The target is UPF0102 protein EYC71_09115 from Gammaproteobacteria, and the binder is a nanobody of 118 residues. The site poses a mixed chemical problem. Its center is one face of a helix, where greasy side chains, including an aromatic ring, lie beside acidic and polar ones. Around that helix run loops carrying basic residues on one side and an acidic residue next to an aliphatic one on the other. A binder therefore has to bury oil against oil while keeping each charge near a suitable partner, in a space whose spare room is not obvious from sequence. Everything here, structures and outcomes alike, comes from computer prediction; nothing was measured at the bench.

Target sequence: MQVMRSSGSLFENIALAHVKAQGLSLLERNFNCRFGEIDLILREGNVVVFLEVRYRKSQAFGGAMQSIGSHKRERLLKAASLFLQSRPEFARNACRFDVMAIAGSAQQPDINWQRNAFEAC

Starting binder sequence: QVQLVESGGGLVQAGGSLRLSCAASGSTSSIGPMGWYRQAPGKERELVAAILIRSGRAYYADSVKGRFTISRDNAKNTVYLQMNSLKPEDTAVYYCAAALDGSRDPYWGQGTQVTVSS

Structure prediction before any mutation:
Amino acid sequence: MQVMRSSGSLFENIALAHVKAQGLSLLERNFNCRFGEIDLILREGNVVVFLEVRYRKSQAFGGAMQSIGSHKRERLLKAASLFLQSRPEFARNACRFDVMAIAGSAQQPDINWQRNAFEAC
Amino acid sequence: QVQLVESGGGLVQAGGSLRLSCAASGSTSSIGPMGWYRQAPGKERELVAAILIRSGRAYYADSVKGRFTISRDNAKNTVYLQMNSLKPEDTAVYYCAAALDGSRDPYWGQGTQVTVSS
């Protein structure tokens, strides 16, 4: 029996539980398309939230302040557009992109949730 | 180079309790969050509980909130799952998982069977 993960998703499962505790609801996870994958797609009121989850082991790997590169941003924007096209009920909702970093460093918070990590909507 | 060993599973009647343990050994300095998953026959493996290393903040699946408690002994690199008010639907193989630096895939234990009879 091959145990399939959502296993790289221990961080994603923690992230999901954290955002649910803050009142967000899950729309979809691990949305895959030809442009890539979106880790979590959530709803906060009338806003669709695309969440990238990262594990950060140290500041040497670019902590909470590391921006998403332009290539990754472009792929995320295209993937988000495809998701919204496939779900007409959200066609008029505002959207945003968030990043959640789960830290392995004692000098940083366990969770750093950066709302509106880059301009998209 | 991290090994996870679960213990404490077994057969218990509904309403009973079990305490699972997961001891980590090897290069444990790289271990971050830890958690418990379970997999019933024919179902996907699902998160039951997770605990963060520094704050000790815990997260639970809705189906176990109020009945299960995750805790961590950092000195022993051991995570516990106290399972109270057990129900037949809690029957599953329970897997310990540990998130490691630089990997999206966690390390898994071999699993321990929990069987709750009515």

Residues are numbered sequentially along each chain as shown, not by an antibody numbering scheme.

In the starting model, the binder's Pro33 in CDR1 lay against the target's Phe11 and Ile14. In CDR2, Leu52 covered Ile14, Asp110 and Ile111, and Tyr59 reached Ile14, Ala17 and His18. In CDR3, Ala99 met Phe11, Asp101 lay against Lys57, and Arg104 formed salt bridges with Glu12 and Asp39. This design was the first reference. Each candidate below was compared with the reference of its moment, and replaced it only if predicted to be better.

## Candidate 1: Leu52Asn

The edit replaced a CDR2 leucine with asparagine. In the reference, the binder's Leu52 packed against the target's Ile14, Asp110 and Ile111.

The candidate was a much poorer predicted binder, and the reference stayed. The model offered no trustworthy placement for Asn52, so its contacts cannot be described. A likely reason is that a polar amide is a weak substitute for an aliphatic side chain beside two isoleucines.

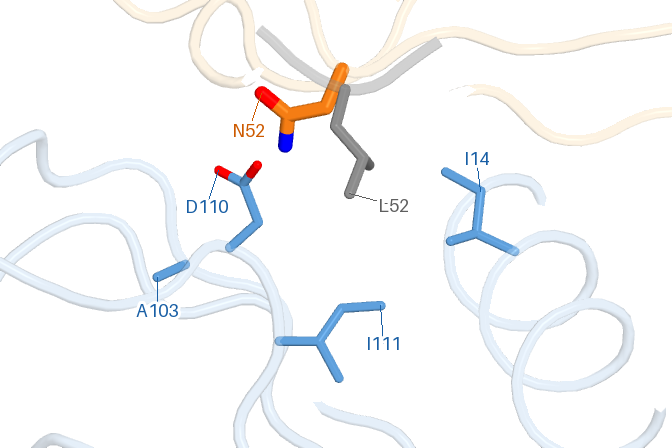
Close-up of Leu52Asn laid onto the earlier design's pose, with the old side chain gray, the new one orange and target residues Ile14, Ala103, Asp110 and Ile111 blue. Only one of the repeated predictions is pictured each time, with dashes for its possible hydrogen bonds; the text goes by what most predictions agree on, which may be fewer bonds.

## Candidate 2: Leu52Thr with Asp105Tyr

Two edits came together. Leu52 had the same contacts as before, with the target's Ile14, Asp110 and Ile111. Asp105, in CDR3, had no steady contact with the target.

With both edits in place, this was a much poorer predicted binder than the reference, which was kept. Neither Thr52 nor Tyr105 could be placed with confidence. Threonine is smaller and more polar than leucine, which may have weakened the greasy contact, but the pair does not show how much Tyr105 contributed.

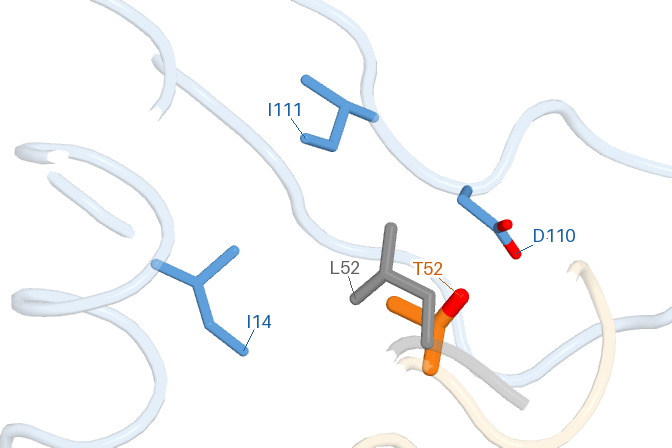
Close-up of Leu52Thr laid onto the earlier design's pose, with target residues Ile14, Asp110 and Ile111.

## Candidate 3: Ser55Tyr

This edit put a large aromatic residue in place of a small CDR2 serine. The binder's Ser55 hydrogen-bonded to the target's Asp110 through its backbone, and made a further hydrogen bond to the same residue.

Compared with the reference, the candidate was a poorer predicted binder and was not carried forward. The position of Tyr55 on the binder was left uncertain by the model. Tyrosine's bulk may have disturbed the close approach to Asp110 that serine allowed.

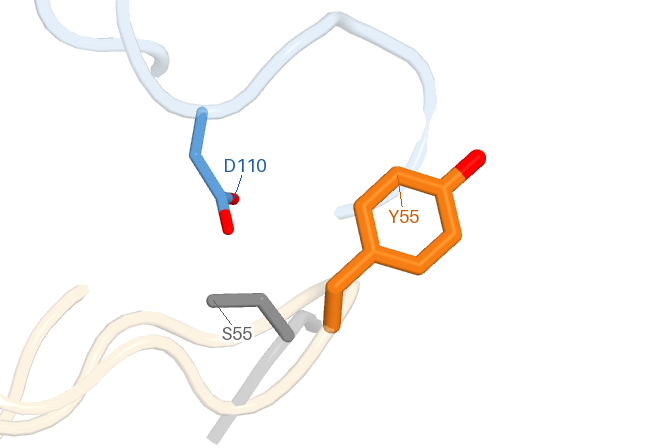
Close-up of Ser55Tyr beside target residue Asp110.

## Candidate 4: Pro33Trp with Arg54His

The first edit enlarged a CDR1 residue that packed on the target's Phe11 and Ile14. The second changed Arg54 in CDR2, which made only slight contact with the target's Ala106, Gln108, Pro109 and Asp110.

The reference survived again: the pair made a much poorer predicted binder. No reliable arrangement emerged for Trp33 or His54. Tryptophan is far larger than proline and may not have fitted against the helix, though the two edits were not tested apart.

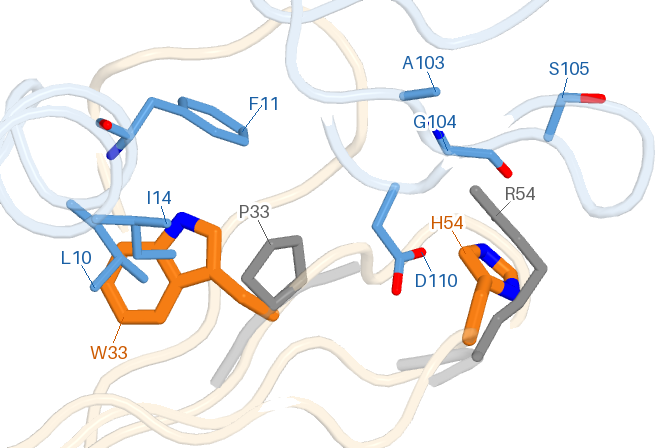
Close-up of Pro33Trp and Arg54His laid onto the earlier design's pose, with target residues including Leu10, Phe11, Ile14 and Asp110.

## Candidate 5: Ala99Gly

A single methyl group was removed from CDR3. In the reference, the binder's Ala99 packed on the target's Phe11.

The candidate was a better predicted binder and became the new reference. Gly99 only brushed the target's Leu10 and Phe11, so the contacts do not account for the gain. One inference is that the space here was tight enough for even a methyl group to cost something.

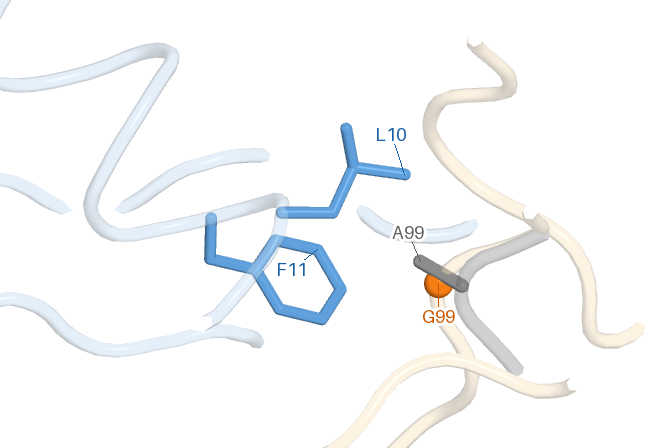
Close-up of Ala99Gly near target residues Leu10 and Phe11.

## Candidate 6: Ser103Glu

Here a small polar CDR3 residue gave way to a longer, negatively charged one. The binder's Ser103 had only a glancing contact with the target's Phe11.

The result was about as good a predicted binder as the reference, so nothing was carried forward. Glu103 lightly touched the target's Phe11 and Tyr55, while the binder's Leu47 lost its packing on the target's Asn13. The likely reason for so little change is that this side chain had little to do at the interface either way.

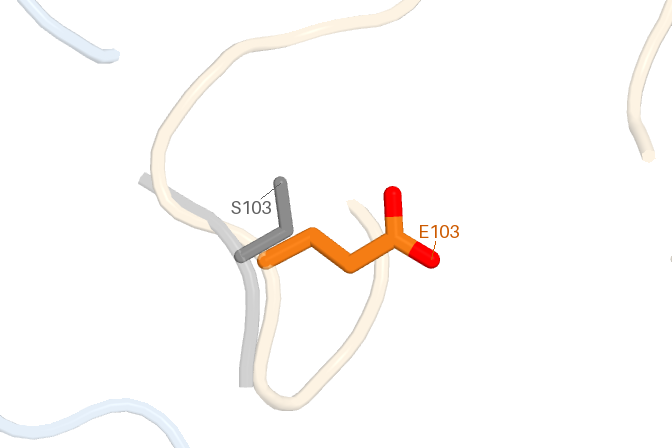
Close-up of Ser103Glu, with no target residue close enough to be drawn.

## Candidate 7: Gly32Asn with Arg54Tyr

These edits fell in CDR1 and CDR2. In the reference, the binder's Gly32 lightly touched the target's Tyr55, and Arg54 packed on the target's Ala106.

The pair was a poorer predicted binder, and the reference was retained. Yet the model showed new contacts: the Asn32 side chain hydrogen-bonded to the backbone of the target's Ala103, while the Tyr54 side chain did the same with Gly104 and packed on Gly104, Ser105 and Ala106. The contacts do not explain the loss. They do show that a longer contact list need not mean a better prediction.

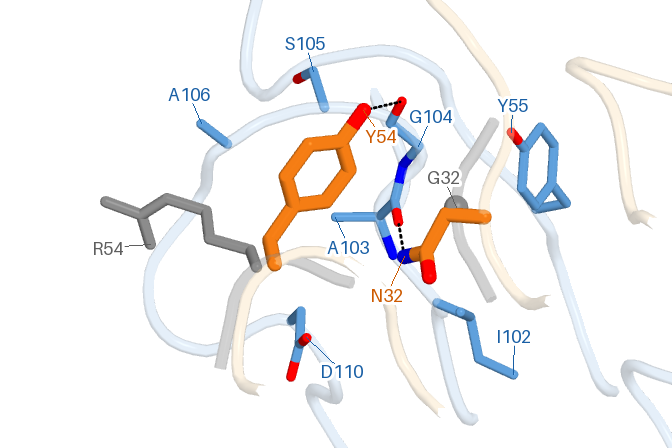
Close-up of Gly32Asn and Arg54Tyr, with target residues including Tyr55, Ala103, Gly104, Ser105 and Ala106.

## Candidate 8: Pro33Ala with Gly102Asn

One edit trimmed the CDR1 proline, which now packed on the target's Leu10, Phe11 and Ile14. The other gave a side chain to Gly102 in CDR3, which had only grazed the target's Tyr55.

Together they made a better predicted binder, and this design became the reference. Ala33 still packed on Leu10 and Phe11, and Asn102 formed a hydrogen bond with the target's Ser9. Elsewhere, the binder's Leu52 gained packing on Ile102, while Asp101 lost its contact with Lys57. The new polar contact at Ser9 may have helped, but the separate contributions are unknown.

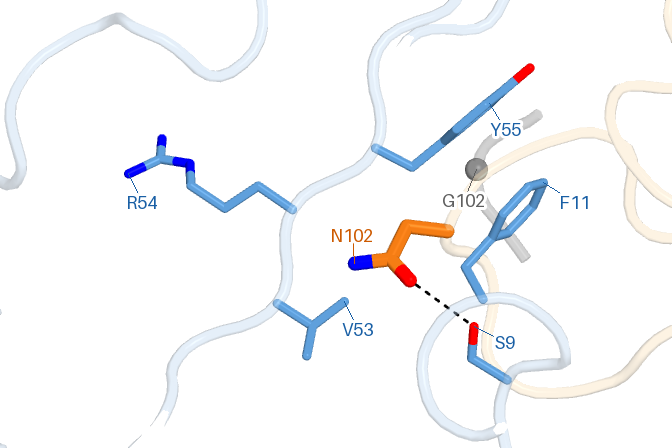
Close-up of Gly102Asn, the old binder laid onto the new pose, with target residues including Ser9, Phe11 and Tyr55.

## Candidate 9: Gly32Glu with Arg104Lys

The first edit placed an acidic side chain in CDR1, where the binder's Gly32 slightly touched the target's Phe11 and Tyr55. The second exchanged one basic residue for another in CDR3, where Arg104 now only skimmed the target's Ser9.

This was a better predicted binder than the reference and took its place. The pose shifted. Glu32 packed on the target's Phe11 and Ala103; Lys104 formed salt bridges with Glu12 and Glu37, and its backbone hydrogen-bonded to Tyr55. The binder's Arg54 moved its packing from Ser105 to Pro109, Arg57 packed on Ile111, and Asp101 regained Lys57. Asn102 gave up its hydrogen bond to Ser9. Pairing lysine's positive charge with two target acids is a plausible source of the gain, but the edits were not separated.

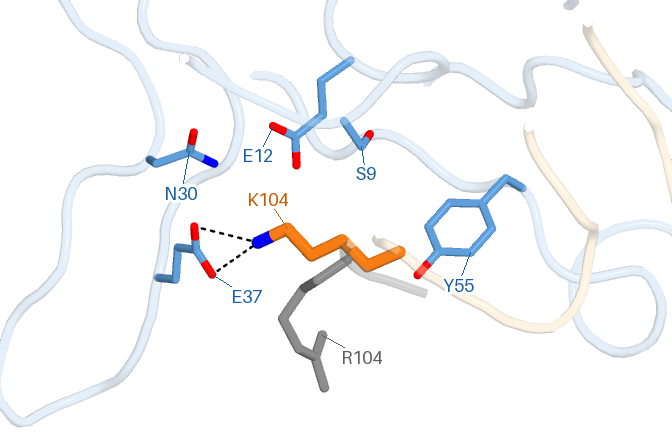
Close-up of Arg104Lys, with target residues Ser9, Asn30, Tyr55 and the acidic Glu12 and Glu37.

## Candidate 10: Leu52Asn with Asn102Phe

Leu52Asn returned, now in a different reference and with a partner. The binder's Leu52 packed on the target's Ile14, and the backbone of Asn102 hydrogen-bonded to the target's Arg56.

The outcome was a much poorer predicted binder; the reference held. Asn52 and Phe102 both lacked a dependable placement. Losing leucine's greasy contact is again a plausible cause, although the large aromatic ring at position 102 may have contributed.

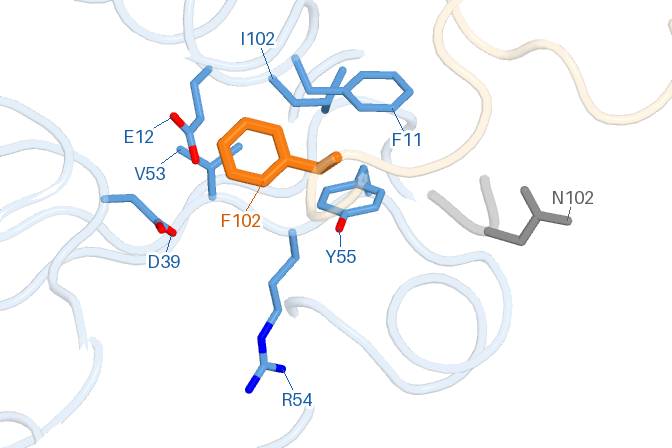
Close-up of Asn102Phe laid onto the earlier design's pose, with target residues including Phe11, Glu12, Tyr55 and Ile102.

## Candidate 11: Gly99Pro with Asp101Tyr

Both edits lay in CDR3. The binder's Gly99 brushed the target's Leu10 and Phe11, while Asp101 packed on the target's Lys57 and formed a salt bridge with it.

As a predicted binder, the candidate was much poorer, and the reference did not change. Pro99 packed on Phe11 and Tyr101 on Tyr55, but the pose shifted. Glu32 lost Phe11, Leu52 lost Ile14, and the Arg54 side chain lost its hydrogen bond to the backbone of Ala103. Tyrosine cannot replace aspartate's negative charge opposite Lys57, which probably hurt; the share due to proline is unclear.

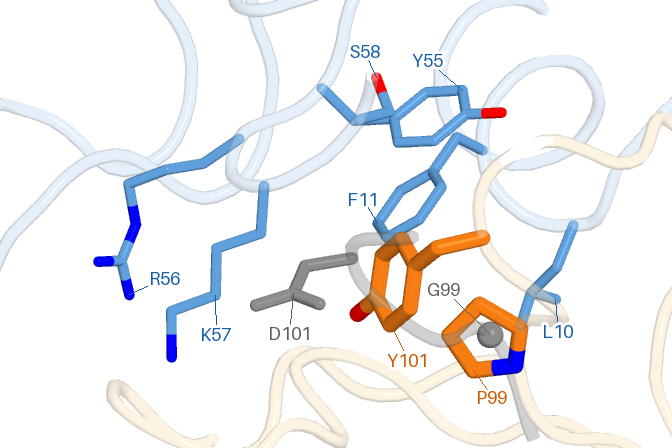
Close-up of Gly99Pro and Asp101Tyr, the old binder laid onto the new pose, with target residues including Phe11, Tyr55 and Lys57.

## Candidate 12: Ala50Trp with Arg57Trp

Two tryptophans entered CDR2. The binder's Ala50 packed on the target's Ile14; Arg57 formed a salt bridge with Asp110 and packed on Ile111.

The pair proved a much poorer predicted binder than the reference, which remained in place. The model could not settle either tryptophan. Added bulk at position 50 and lost positive charge at position 57 are both plausible causes, and the test cannot divide the blame.

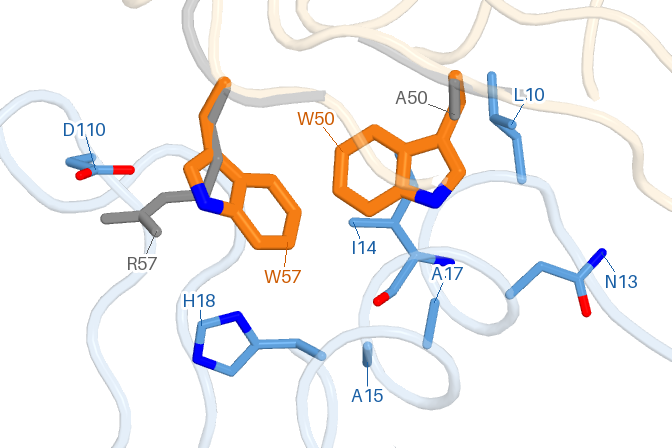
Close-up of Ala50Trp and Arg57Trp laid onto the earlier design's pose, with target residues including Asn13, Ile14, His18 and Asp110.

## Candidate 13: Glu32Gln with Gly99Ser

The first edit removed the charge from Glu32, which packed on the target's Phe11 and Ala103. The second added a small polar side chain at Gly99, which had only light contact with Leu10 and Phe11.

It was a poorer predicted binder, so the reference stayed. Gln32 kept both contacts, and Ser99 packed on Leu10 and Phe11. Leu52 gained packing on Asp110 and Ile111, but Ala33 lost Phe11. Arg54 lost its packing on Pro109, and its side chain exchanged a hydrogen bond to the backbone of Ala103 for one to that of Gln108. These mixed changes do not clearly explain the result, though the added side chain at position 99 may have crowded the helix.

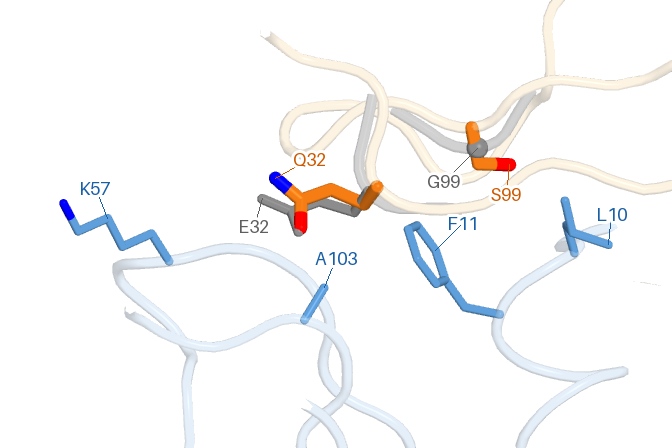
Close-up of Glu32Gln and Gly99Ser, with target residues Leu10, Phe11, Lys57 and Ala103.

## Candidate 14: Glu32Asp with Ala98Val

Glu32 was shortened while keeping its charge, and Ala98 in CDR3 was enlarged. In the reference, Glu32 packed on the target's Phe11 and Ala103, while Ala98 just reached Leu10.

Against the reference, which was kept, this was a poorer predicted binder. The direct contacts at both edited positions were unchanged. Farther away, Leu52 gained Ile111, but the Arg54 side chain lost its hydrogen bond to the backbone of Ala103, Arg57 lost Ile111, and the backbone of Asn102 lost its hydrogen bond to Arg56. Those losses fit the poorer prediction, but do not show which edit caused them.

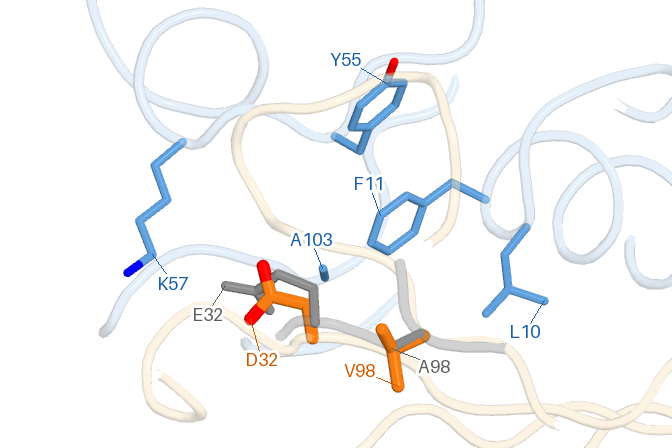
Close-up of Glu32Asp and Ala98Val, with target residues Leu10, Phe11, Tyr55, Lys57 and Ala103.

## Candidate 15: Asn102Ala with Ser103Thr

These were neighboring CDR3 edits. The backbone of the binder's Asn102 hydrogen-bonded to the target's Arg56, and Ser103 lightly touched Phe11, Tyr55 and Arg56.

The candidate was a poorer predicted binder and did not displace the reference. The pose shifted: Ala102 packed on Phe11 and its backbone hydrogen-bonded to Ser9, while Thr103 made slight contact with Ser9. Glu32 hydrogen-bonded to Tyr55 and packed on Tyr55 and Lys57, but left Phe11 and Ala103. Leu52 also lost Ile14. Losing that greasy contact may have outweighed the new polar ones.

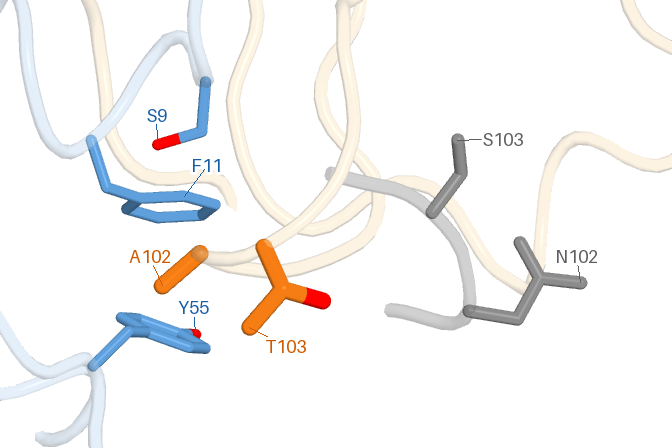
Close-up of Asn102Ala and Ser103Thr, the old binder laid onto the new pose, with target residues Ser9, Phe11 and Tyr55.

## Candidate 16: Glu32Asp with Gly99Phe

Glu32Asp appeared again, this time with a large aromatic residue at position 99. As before, the binder's Glu32 packed on the target's Phe11 and Ala103, and Gly99 barely met Leu10 and Phe11.

The prediction was for a much poorer binder, leaving the reference unchanged. Neither new side chain had a placement worth interpreting. Phenylalanine is vastly bulkier than glycine, so crowding is a reasonable inference, with the effect of Asp32 unresolved.

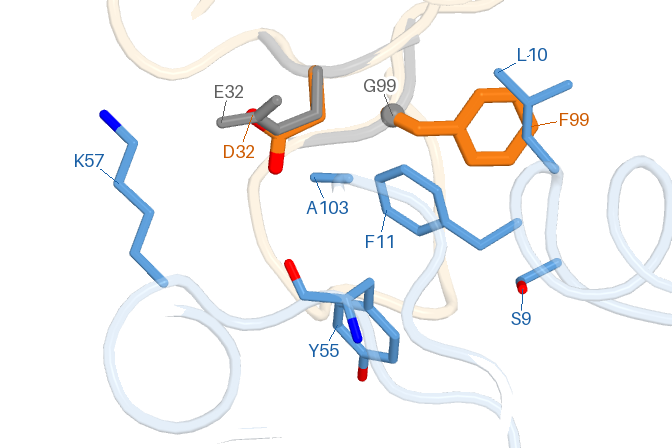
Close-up of Glu32Asp and Gly99Phe laid onto the earlier design's pose, with target residues including Leu10, Phe11, Tyr55 and Ala103.

## Candidate 17: Asp101Trp with Lys104Pro

Both edits removed charged CDR3 side chains. The binder's Asp101 packed on and formed a salt bridge with the target's Lys57. Lys104 formed salt bridges with Glu12 and Glu37, and its backbone hydrogen-bonded to Tyr55.

The double edit was a much poorer predicted binder, and the reference was retained. The new residues had no confident positions. Neither tryptophan nor proline can supply the lost charges, which probably explains much of the result.

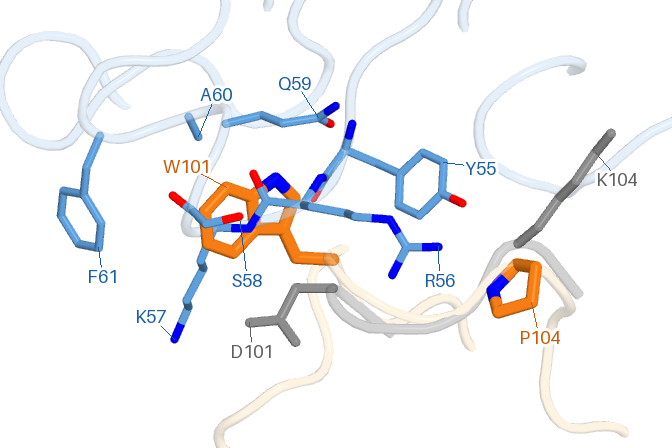
Close-up of Asp101Trp and Lys104Pro laid onto the earlier design's pose, with target residues including Tyr55, Arg56 and Lys57.

## Candidate 18: Leu100Phe with Asp101Gly

One CDR3 edit exchanged an aliphatic side chain for an aromatic one; the next removed a side chain altogether. Leu100 lightly touched the target's Phe11 and Tyr55, while Asp101 held its packing and salt bridge with Lys57.

This candidate, too, was a much poorer predicted binder than the reference. Phe100 only grazed Phe11, and Gly101 made slight contact with Phe11, Tyr55 and Arg56. In a shifted pose, Arg54 packed on Gly104 and Tyr59 on Ile111, but Glu32 lost Ala103. Arg54 also lost Pro109 and its side chain's hydrogen bond to the backbone of Ala103. Loss of the Asp101 charge opposite Lys57 is the likeliest contributor, though Phe100 cannot be excluded.

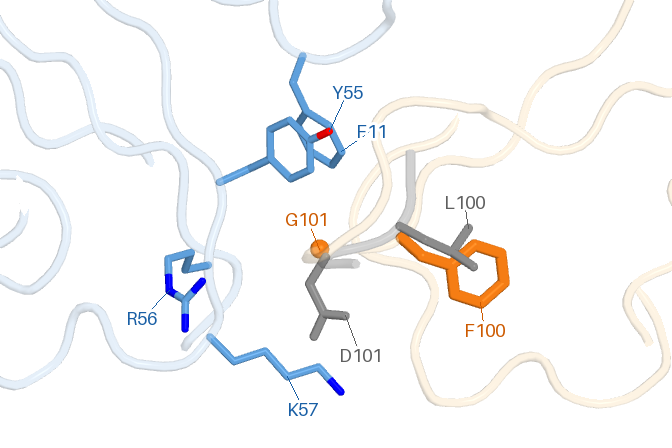
Close-up of Leu100Phe and Asp101Gly, with target residues Phe11, Tyr55, Arg56 and Lys57.

## The final design

The reference set by Candidate 9 was the overall best, and a much better predicted binder than the starting design. It carried Gly32Glu, Pro33Ala, Ala99Gly, Gly102Asn and Arg104Lys.

Final binder sequence: QVQLVESGGGLVQAGGSLRLSCAASGSTSSIEAMGWYRQAPGKERELVAAILIRSGRAYYADSVKGRFTISRDNAKNTVYLQMNSLKPEDTAVYYCAAGLDNSKDPYWGQGTQVTVSS

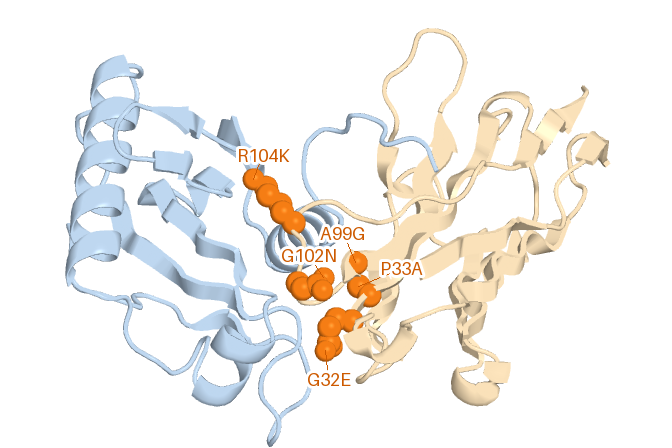
The whole final complex, with the target pale blue, the binder pale orange and the side chains that differ from the start shown as orange spheres.

## What this target wants from a binder

The predictions favored a greasy center framed by matched charges. At binder position 52, leucine facing the target's Ile14 was the preferred choice: asparagine alone was much poorer, and asparagine or threonine in pairs fared no better. Position 99 favored glycine. Alanine was poorer in a direct comparison, while serine, proline and phenylalanine all appeared in losing pairs. Position 33 seemed to suit a small residue that still touched Leu10 and Phe11, although alanine's benefit was never separated from that of Asn102.

The charged positions deserve equal care. The predictions favored an acid at position 101 opposite Lys57, since tyrosine, tryptophan and glycine all accompanied large losses. They also favored lysine at 104 near Glu12 and Glu37, and arginine at 57 near Asp110, with the doubt that belongs to paired edits. Glutamate at 32 belonged to the best design, and pairs containing glutamine or aspartate there were poorer, for reasons the contacts leave open. Ser55 was worth keeping beside Asp110, at least over tyrosine. Position 103 tolerated glutamate, but gained nothing from it.

What the predictions advise against is bulk close to the helix, polar replacements for Leu52, and the loss of a charge that already has a partner. They also caution against judging an edit by its new contacts alone, since several candidates gained contacts and were still predicted to bind less well.